# Designing a nanobody against a DUF2493 domain-containing protein

Target sequence: MRKGAQVSKIIIAGSRDIEYYDIERLIENAQANLGFSHISEVVSGCATGIDTLGIKWAEERNIPVKRFPADWERYGRVAGPMRNRQMAEYVGQSGYLVCVWDGKSRGTRNMIEEAKRVGIKRWIERI

Starting nanobody, numbered sequentially like the target: EVQLVESGGGLVQAGGSLRLSCVASGITISDRFLAWYRQPPGNERDWVATIYLDLASYADSVKGRFTVSRDNAKNTLYLQMNSLEPEDTATYYCWDYDKRIWGQGTLVTVSS

Predicted starting complex, target first:
């Protein structure tokens, strides 16, 4: 028997410099294009920008948020990529990445690459 | 089978230098999170340094004295240790975060 339930853990990620973005429309676009409808958990790296907007979007809707803050103090420049790998492994290949990327952010590029490595389906809006 | 084999440890006087090597087999190190840890006699393993691609980070106790690097052609991780102090005496291990495996370690003894 095929398990048909949509896995609804989603990573909302993106460039740190984006202060305003229509997260509701971002999610609607991702749902339409990737084919998921119910979101049981939003997964966030807790950075500024899109990460923070995604947390706020989830909290306004009482969707649980799983936080993965990077340990910059201990690991410096390696902390971001470590956190991104942890998030990708947490959601697994049945999860989704919903992402806004300015084409420049290396942290966002790394999140996209980590999702690809795991086989996570991705919706990326380039700005 | 994945293996990590450390070498280069030994006895050195305080202020001296050593370079440790960790040769990997069964994996290609170029895109992995790899680390050096150390275990002083009678103590827990302490984190020393981590490397990923062109990024590296260090414990405060070794910043400025130790440098982690790799040679992808030799599939080898290095730890260059300068200005060694007696407190650096430990067995040094390399660690592959993805496979969660340790090498067998190499002993560094720093005498005053």
């Amino acid at each position: 028997m095929r398990k048909g339930a949509q896995v609804s853990k989603i990573i909302i990620a993106g460039s740190r410099d984006i202060e305003y973005y229509d997260i509701e429309r971002l999610i609607e676009n991702a749902q339409a294009n990737l084919g998921f409808s119910h979101i049981s958990e939003v997964v966030s790296g807790c950075a500024t920008g899109i990460d923070t907007l995604g947390i706020k979007w989830a909290e306004e809707r009482n969707i649980p948020v799983k936080r993965f803050p990077a340990d910059w103090e201990r690991y410096g420049r390696v902390a971001g990529p470590m956190r991104n790998r942890q998030m990708a492994e947490y959601v697994g290949q049945s999860g989704y990445l919903v992402c806004v990327w300015d084409g420049k952010s290396r942290g966002t590029r790394n999140m996209i690459e980590e999702a690809k490595r795991v086989g996570i389906k991705r919706w990326i809006e380039r700005i | 089978e994945v293996q990590l084999v450390e070498s280069g440890g030994g006895l050195v006087q305080a202020g001296g230098s050593l370079r440790l090597s960790c040769v990997a087999s069964g994996i290609t190190i170029s895109d992995r999170f790899l680390a050096w840890y150390r275990q002083p006699p009678g103590n827990e393993r302490d984190w020393v340094a981590t490397i990923y691609l062109d990024l590296a980070s260090y414990a405060d106790s070794v910043k400025g004295r130790f440098t982690v690097s790799r040679d992808n052609a030799k599939n080898t991780l290095y730890l260059q240790m300068n200005s060694l102090e007696p407190e650096d005496t430990a067995t040094y291990y390399c660690w592959d975060y993805d496979k969660r495996i340790w090498g067998q370690g190499t002993l560094v003894t720093v005498s005053s």

All structures and binding effects here are computed, and only experiments could confirm them.

## Step 1

How does F33K + S57N change the starting binder?

Prediction: Affinity decreases sharply, with no reliable pose. Originally, F33 in CDR1 rests against the target's helical V78, P81, M82 and R85, while S57 in CDR2 hydrogen-bonds to the backbone of target Y75. Lysine probably suits that largely nonpolar patch poorly, though either substitution could be responsible.

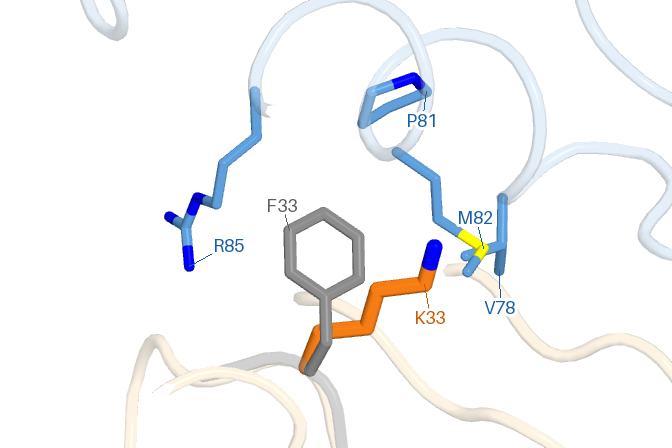
F33K overlaid on the earlier pose, with the old side chain gray, the new orange, and target V78, P81, M82 and R85 blue. These views use one predicted model apiece and draw its polar contacts as dashes; only those that persist from model to model count as bonds in the text.

## Step 2

What about F33M alone?

Prediction: The modelled interaction gets weaker. Methionine keeps target P81 and M82 but loses V78 and R85. New contacts from binder T50 and S57 apparently cannot make up for the ring's broad coverage.

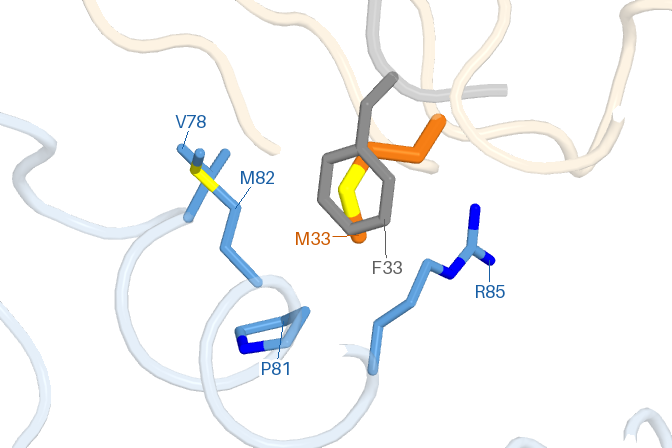
F33M with target V78, P81, M82 and R85.

## Step 3

How does F33Q + A56F fare?

Prediction: It is far inferior by the score, and its placement is uncertain. Glutamine replaces the ring with a polar group, while phenylalanine adds bulk where CDR2 only grazed target V78. Their effects cannot be separated.

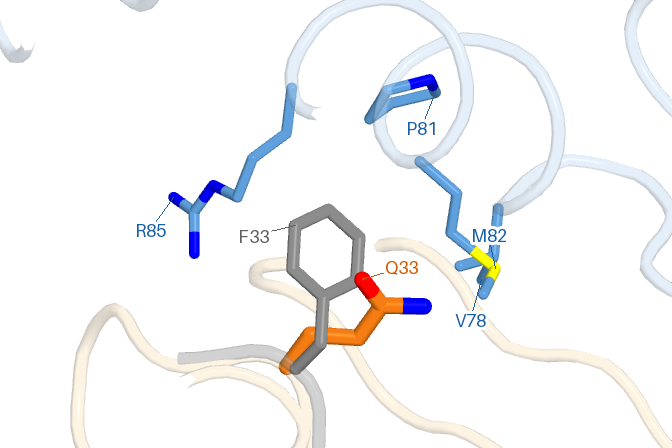
F33Q overlaid on the earlier pose, with target V78, P81, M82 and R85.

## Step 4

What does A56V do?

Prediction: Affinity is essentially unchanged, so the starting design remains the running best. Alanine brushes target V78, and valine brushes R77 too, suggesting a peripheral position.

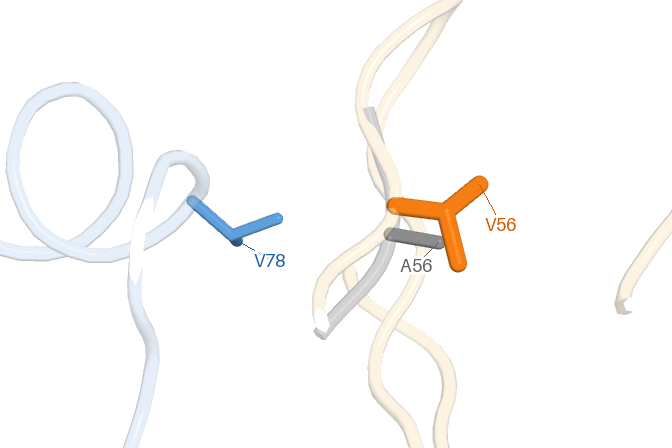
A56V beside target V78.

## Step 5

What follows from D31N in CDR1?

Prediction: The variant comes out ahead and becomes the running best. Aspartate scarcely reaches target R85, whereas asparagine hydrogen-bonds to it through both backbone and side chain. Well-placed bonds seem to be worth more here than a loosely positioned opposite charge.

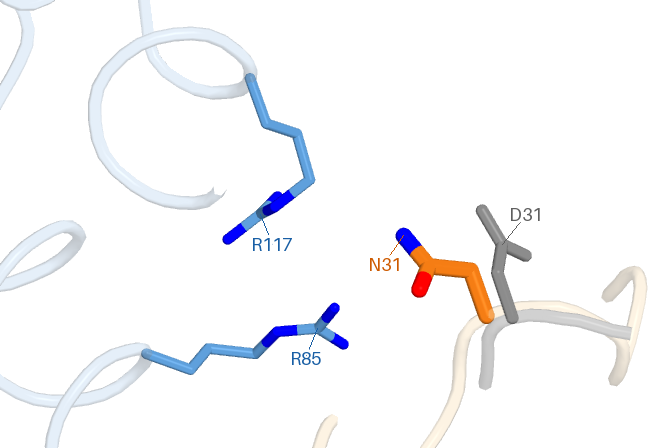
D31N with target R85 and R117.

## Step 6

How does Y52Q in CDR2 compare?

Prediction: It underperforms badly in silico, yielding no dependable pose. Tyrosine lay against target P81 and hydrogen-bonded to N110 and E114. Glutamine can also form hydrogen bonds, so the missing ring is the likelier problem.

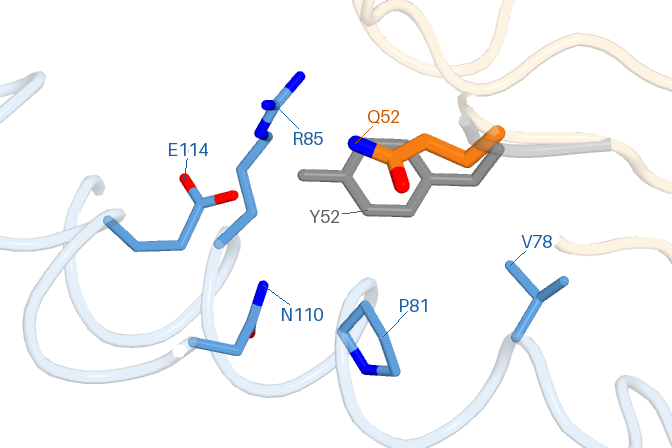
Y52Q with target V78, P81, R85, N110 and E114.

## Step 7

What happens with L55M + S57Y in CDR2?

Prediction: The modelled interaction gets much weaker, and the pose is unresolved. Leucine had leaned on R77 in a target loop, and serine on Y75. Tyrosine may be too large for position 57, but methionine could also contribute.

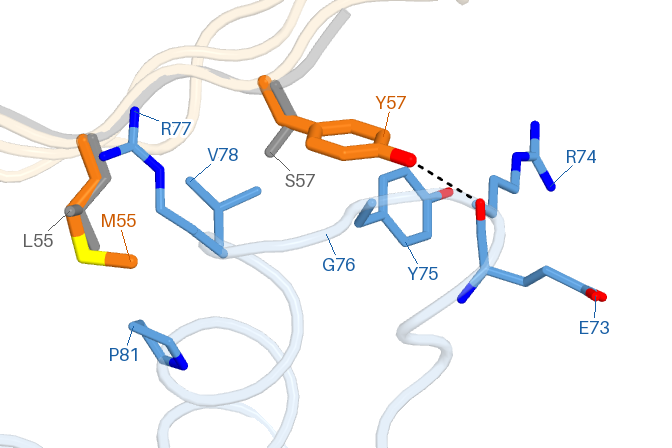
L55M + S57Y with the target stretch from E73 to V78, plus P81.

## Step 8

Where does F33W + Y97I rank?

Prediction: It comes out far behind, without a credible pose. Tryptophan may crowd the patch that F33 fills, while isoleucine removes a CDR3 ring that touched target M82. Either could explain the drop.

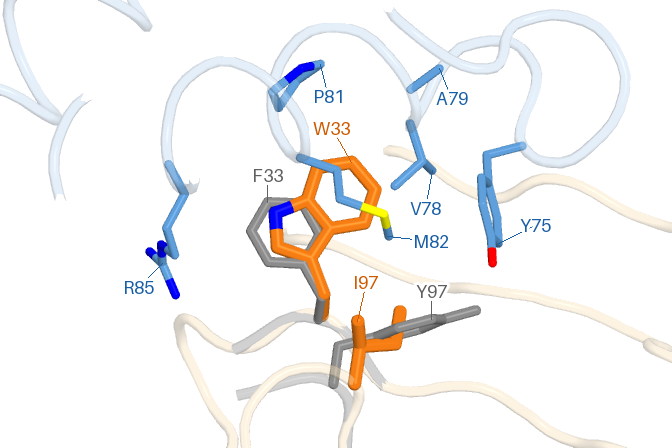
F33W + Y97I overlaid on the earlier pose, with target Y75, V78, P81, M82 and R85.

## Step 9

What is the effect of T50I + Y52W in CDR2?

Prediction: Affinity increases greatly, and both substitutions join the running best. Threonine only skimmed target Y75, V78 and M82, whereas isoleucine packs against all three. Tryptophan keeps the P81 contact but gives up the hydrogen bonds to N110 and E114, and binder Y97 now reaches target Q86. Better nonpolar packing is a plausible cause, though neither substitution can claim sole credit.

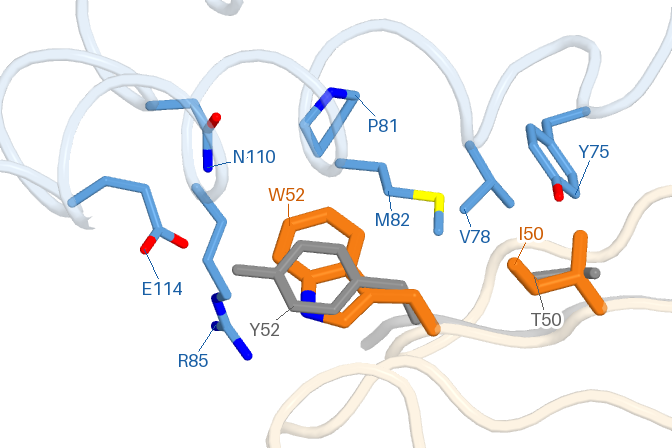
T50I + Y52W with target Y75, V78, P81, M82, N110 and E114.

## Step 10

What does R100K in CDR3 change?

Prediction: The two designs are about level by the score, so R100 stays. Arginine's contact with target E89 was marginal, and lysine makes no lasting contact, so little seems to be at stake.

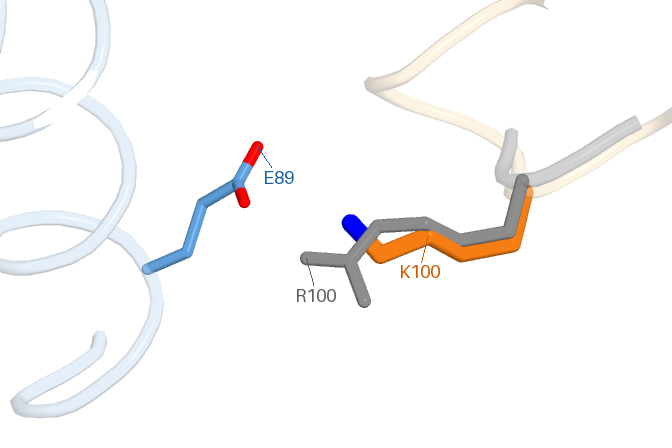
R100K near target E89.

## Step 11

How does F33K + Y97H perform?

Prediction: Affinity decreases steeply, and no trustworthy pose emerges. The F33 ring is gone, as is Y97, which by now lay against target M82, R85 and Q86. The result echoes step 1, although lysine again has a companion substitution.

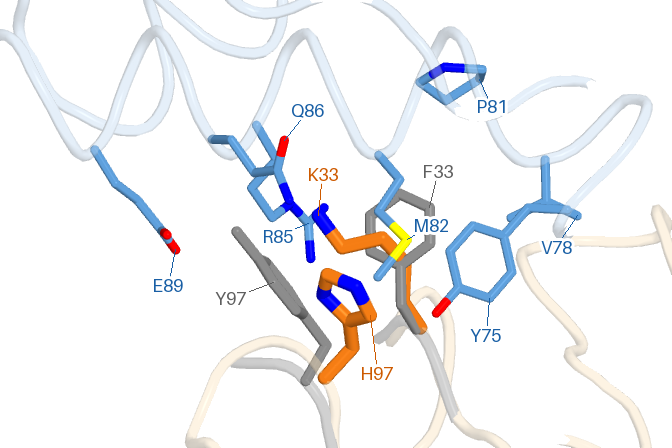
F33K + Y97H overlaid on the earlier pose, with target V78, P81, M82, R85 and Q86.

## Step 12

What comes of S57A?

Prediction: It outperforms the running best in silico and replaces it. Alanine still touches target Y75 but loses the hydrogen bond to its backbone. Meanwhile, binder Y97 gains a hydrogen bond to Y75 and leaves Q86. A small side chain seems sufficient at 57, and the benefit may be indirect.

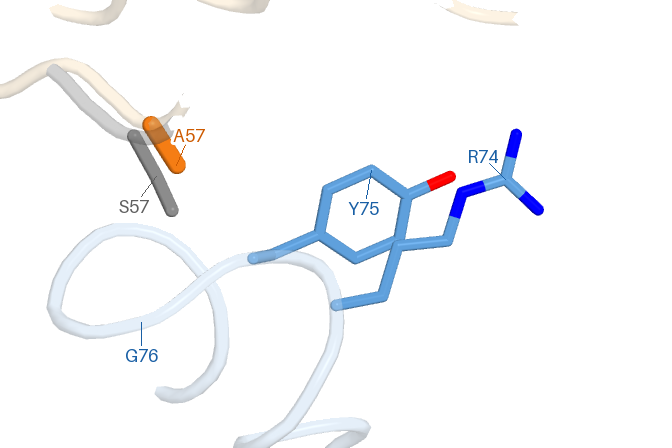
S57A with target R74, Y75 and G76.

## Step 13

How does F33Y + Y97W measure up?

Prediction: The pair is inferior by the score. Y33 keeps the ring's packing and adds hydrogen bonds to the backbone of target P81 and M82. W97 spreads across M82, R85 and Q86 but loses the Y75 bond. The added contacts do not account for the decline.

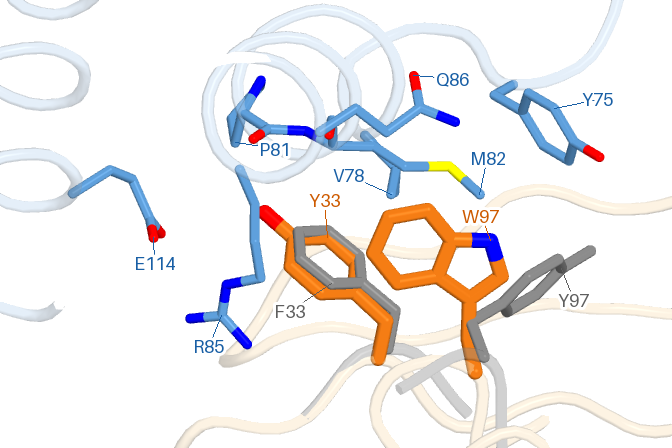
F33Y + Y97W with target Y75, V78, P81, M82, R85 and Q86.

## Step 14

What does L55Q do?

Prediction: The modelled interaction gets weaker. Both side chains rest on target R77, so the contacts alone give no reason. Leucine may better match the nonpolar stem of that arginine.

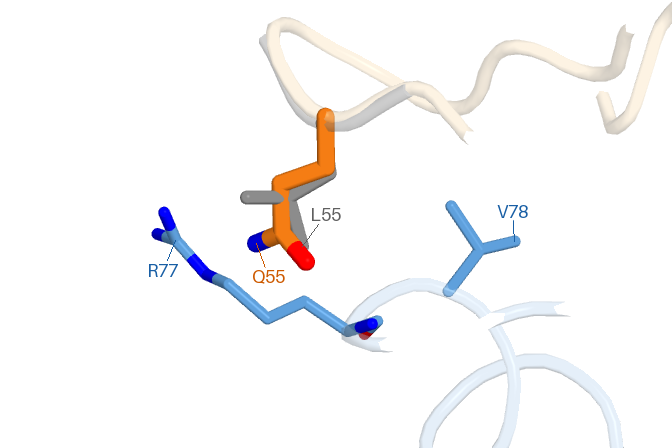
L55Q with target R77 and V78.

## Step 15

What results from A56E + Y97M?

Prediction: Affinity holds roughly steady, and neither substitution is kept. Glutamate, like alanine, only grazes target V78. Methionine loses the Y75 hydrogen bond but extends from M82 to R85 and Q86, perhaps an even trade.

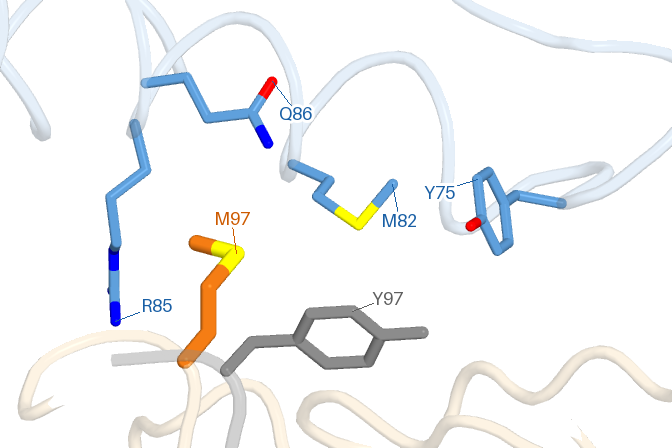
Y97M with target Y75, M82, R85 and Q86.

## Step 16

How does R32H + R100K compare?

Prediction: The pair comes out ahead and enters the running best. Position 32 in CDR1 stays in faint contact with target R85, and position 100 has no stable partner before or after, so contacts leave the gain unexplained. R100K was neutral in an earlier design, which hints that H32 helps, possibly by removing positive charge near R85.

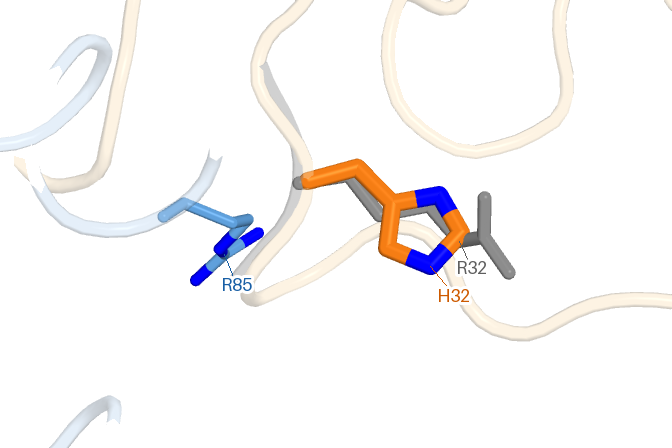
R32H beside target R85.

## Step 17

What is the outcome of A56I + Y97E?

Prediction: Affinity decreases substantially. Isoleucine still just brushes target V78, but glutamate gives up Y75 and M82 and sits near the like-charged target E89. Binder N31 loses its bonds to R85 and F33 loses V78, although A57 gains V78 and K100 forms a salt bridge with E89. Since position 56 has tolerated valine and glutamate, repulsion at 97 is the likelier cause.

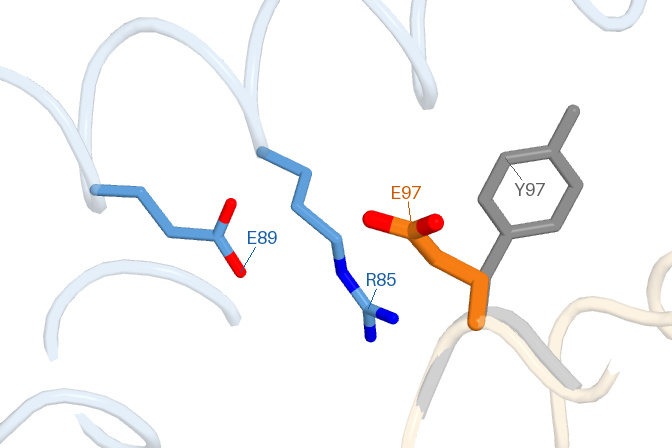
Y97E with target R85 and E89, the old binder overlaid on the new pose.

## Step 18

What about Y97N alone?

Prediction: It performs about equally in silico, so Y97 stays. Asparagine loses the bond to target Y75 and hardly touches M82, suggesting that tyrosine's contacts are dispensable in this design.

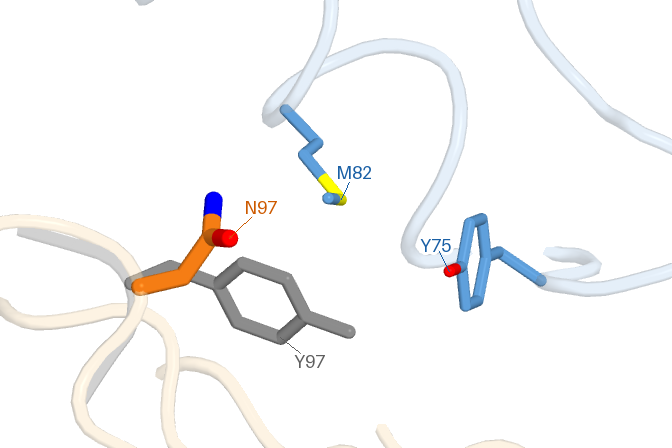
Y97N with target Y75 and M82.

## What this target wants from a binder

The best design, from step 16, carries D31N + R32H + T50I + Y52W + S57A + R100K. It has a confidently modelled interface and is far superior to the start by the score.

Final sequence: EVQLVESGGGLVQAGGSLRLSCVASGITISNHFLAWYRQPPGNERDWVAIIWLDLAAYADSVKGRFTVSRDNAKNTLYLQMNSLEPEDTATYYCWDYDKKIWGQGTLVTVSS

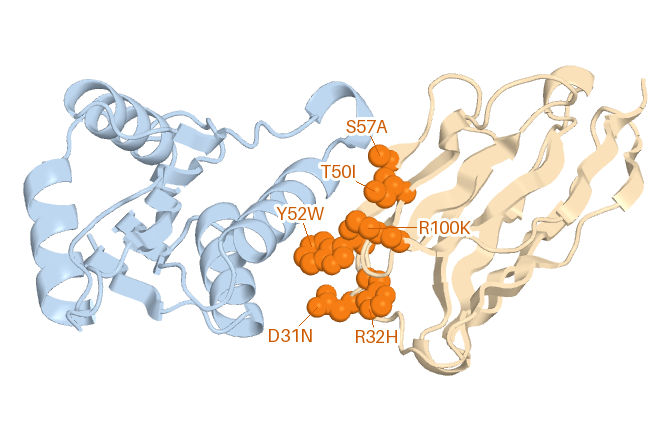
The final complex, with the target pale blue, the binder pale orange and side chains that differ from the start as orange spheres.

The predictions favor nonpolar coverage of target Y75, V78, P81 and M82, supplied by binder F33, I50 and an aromatic ring at 52, here tryptophan. Around that core, framework W47 rests on target R74 and Y75, L55 on R77, and a small A57 on Y75. Target R85 takes polar partners: hydrogen bonds from binder N31 and a salt bridge from D98. Histidine at binder position 32 may also help, while 56, 97 and 100 tolerate some variation.

The predictions argue against replacing F33, which fares worse in every variant tried, and against glutamine at 52 or 55. On the weaker evidence of paired substitutions, they also discourage bulk at 57 and a negative charge at 97, near target E89.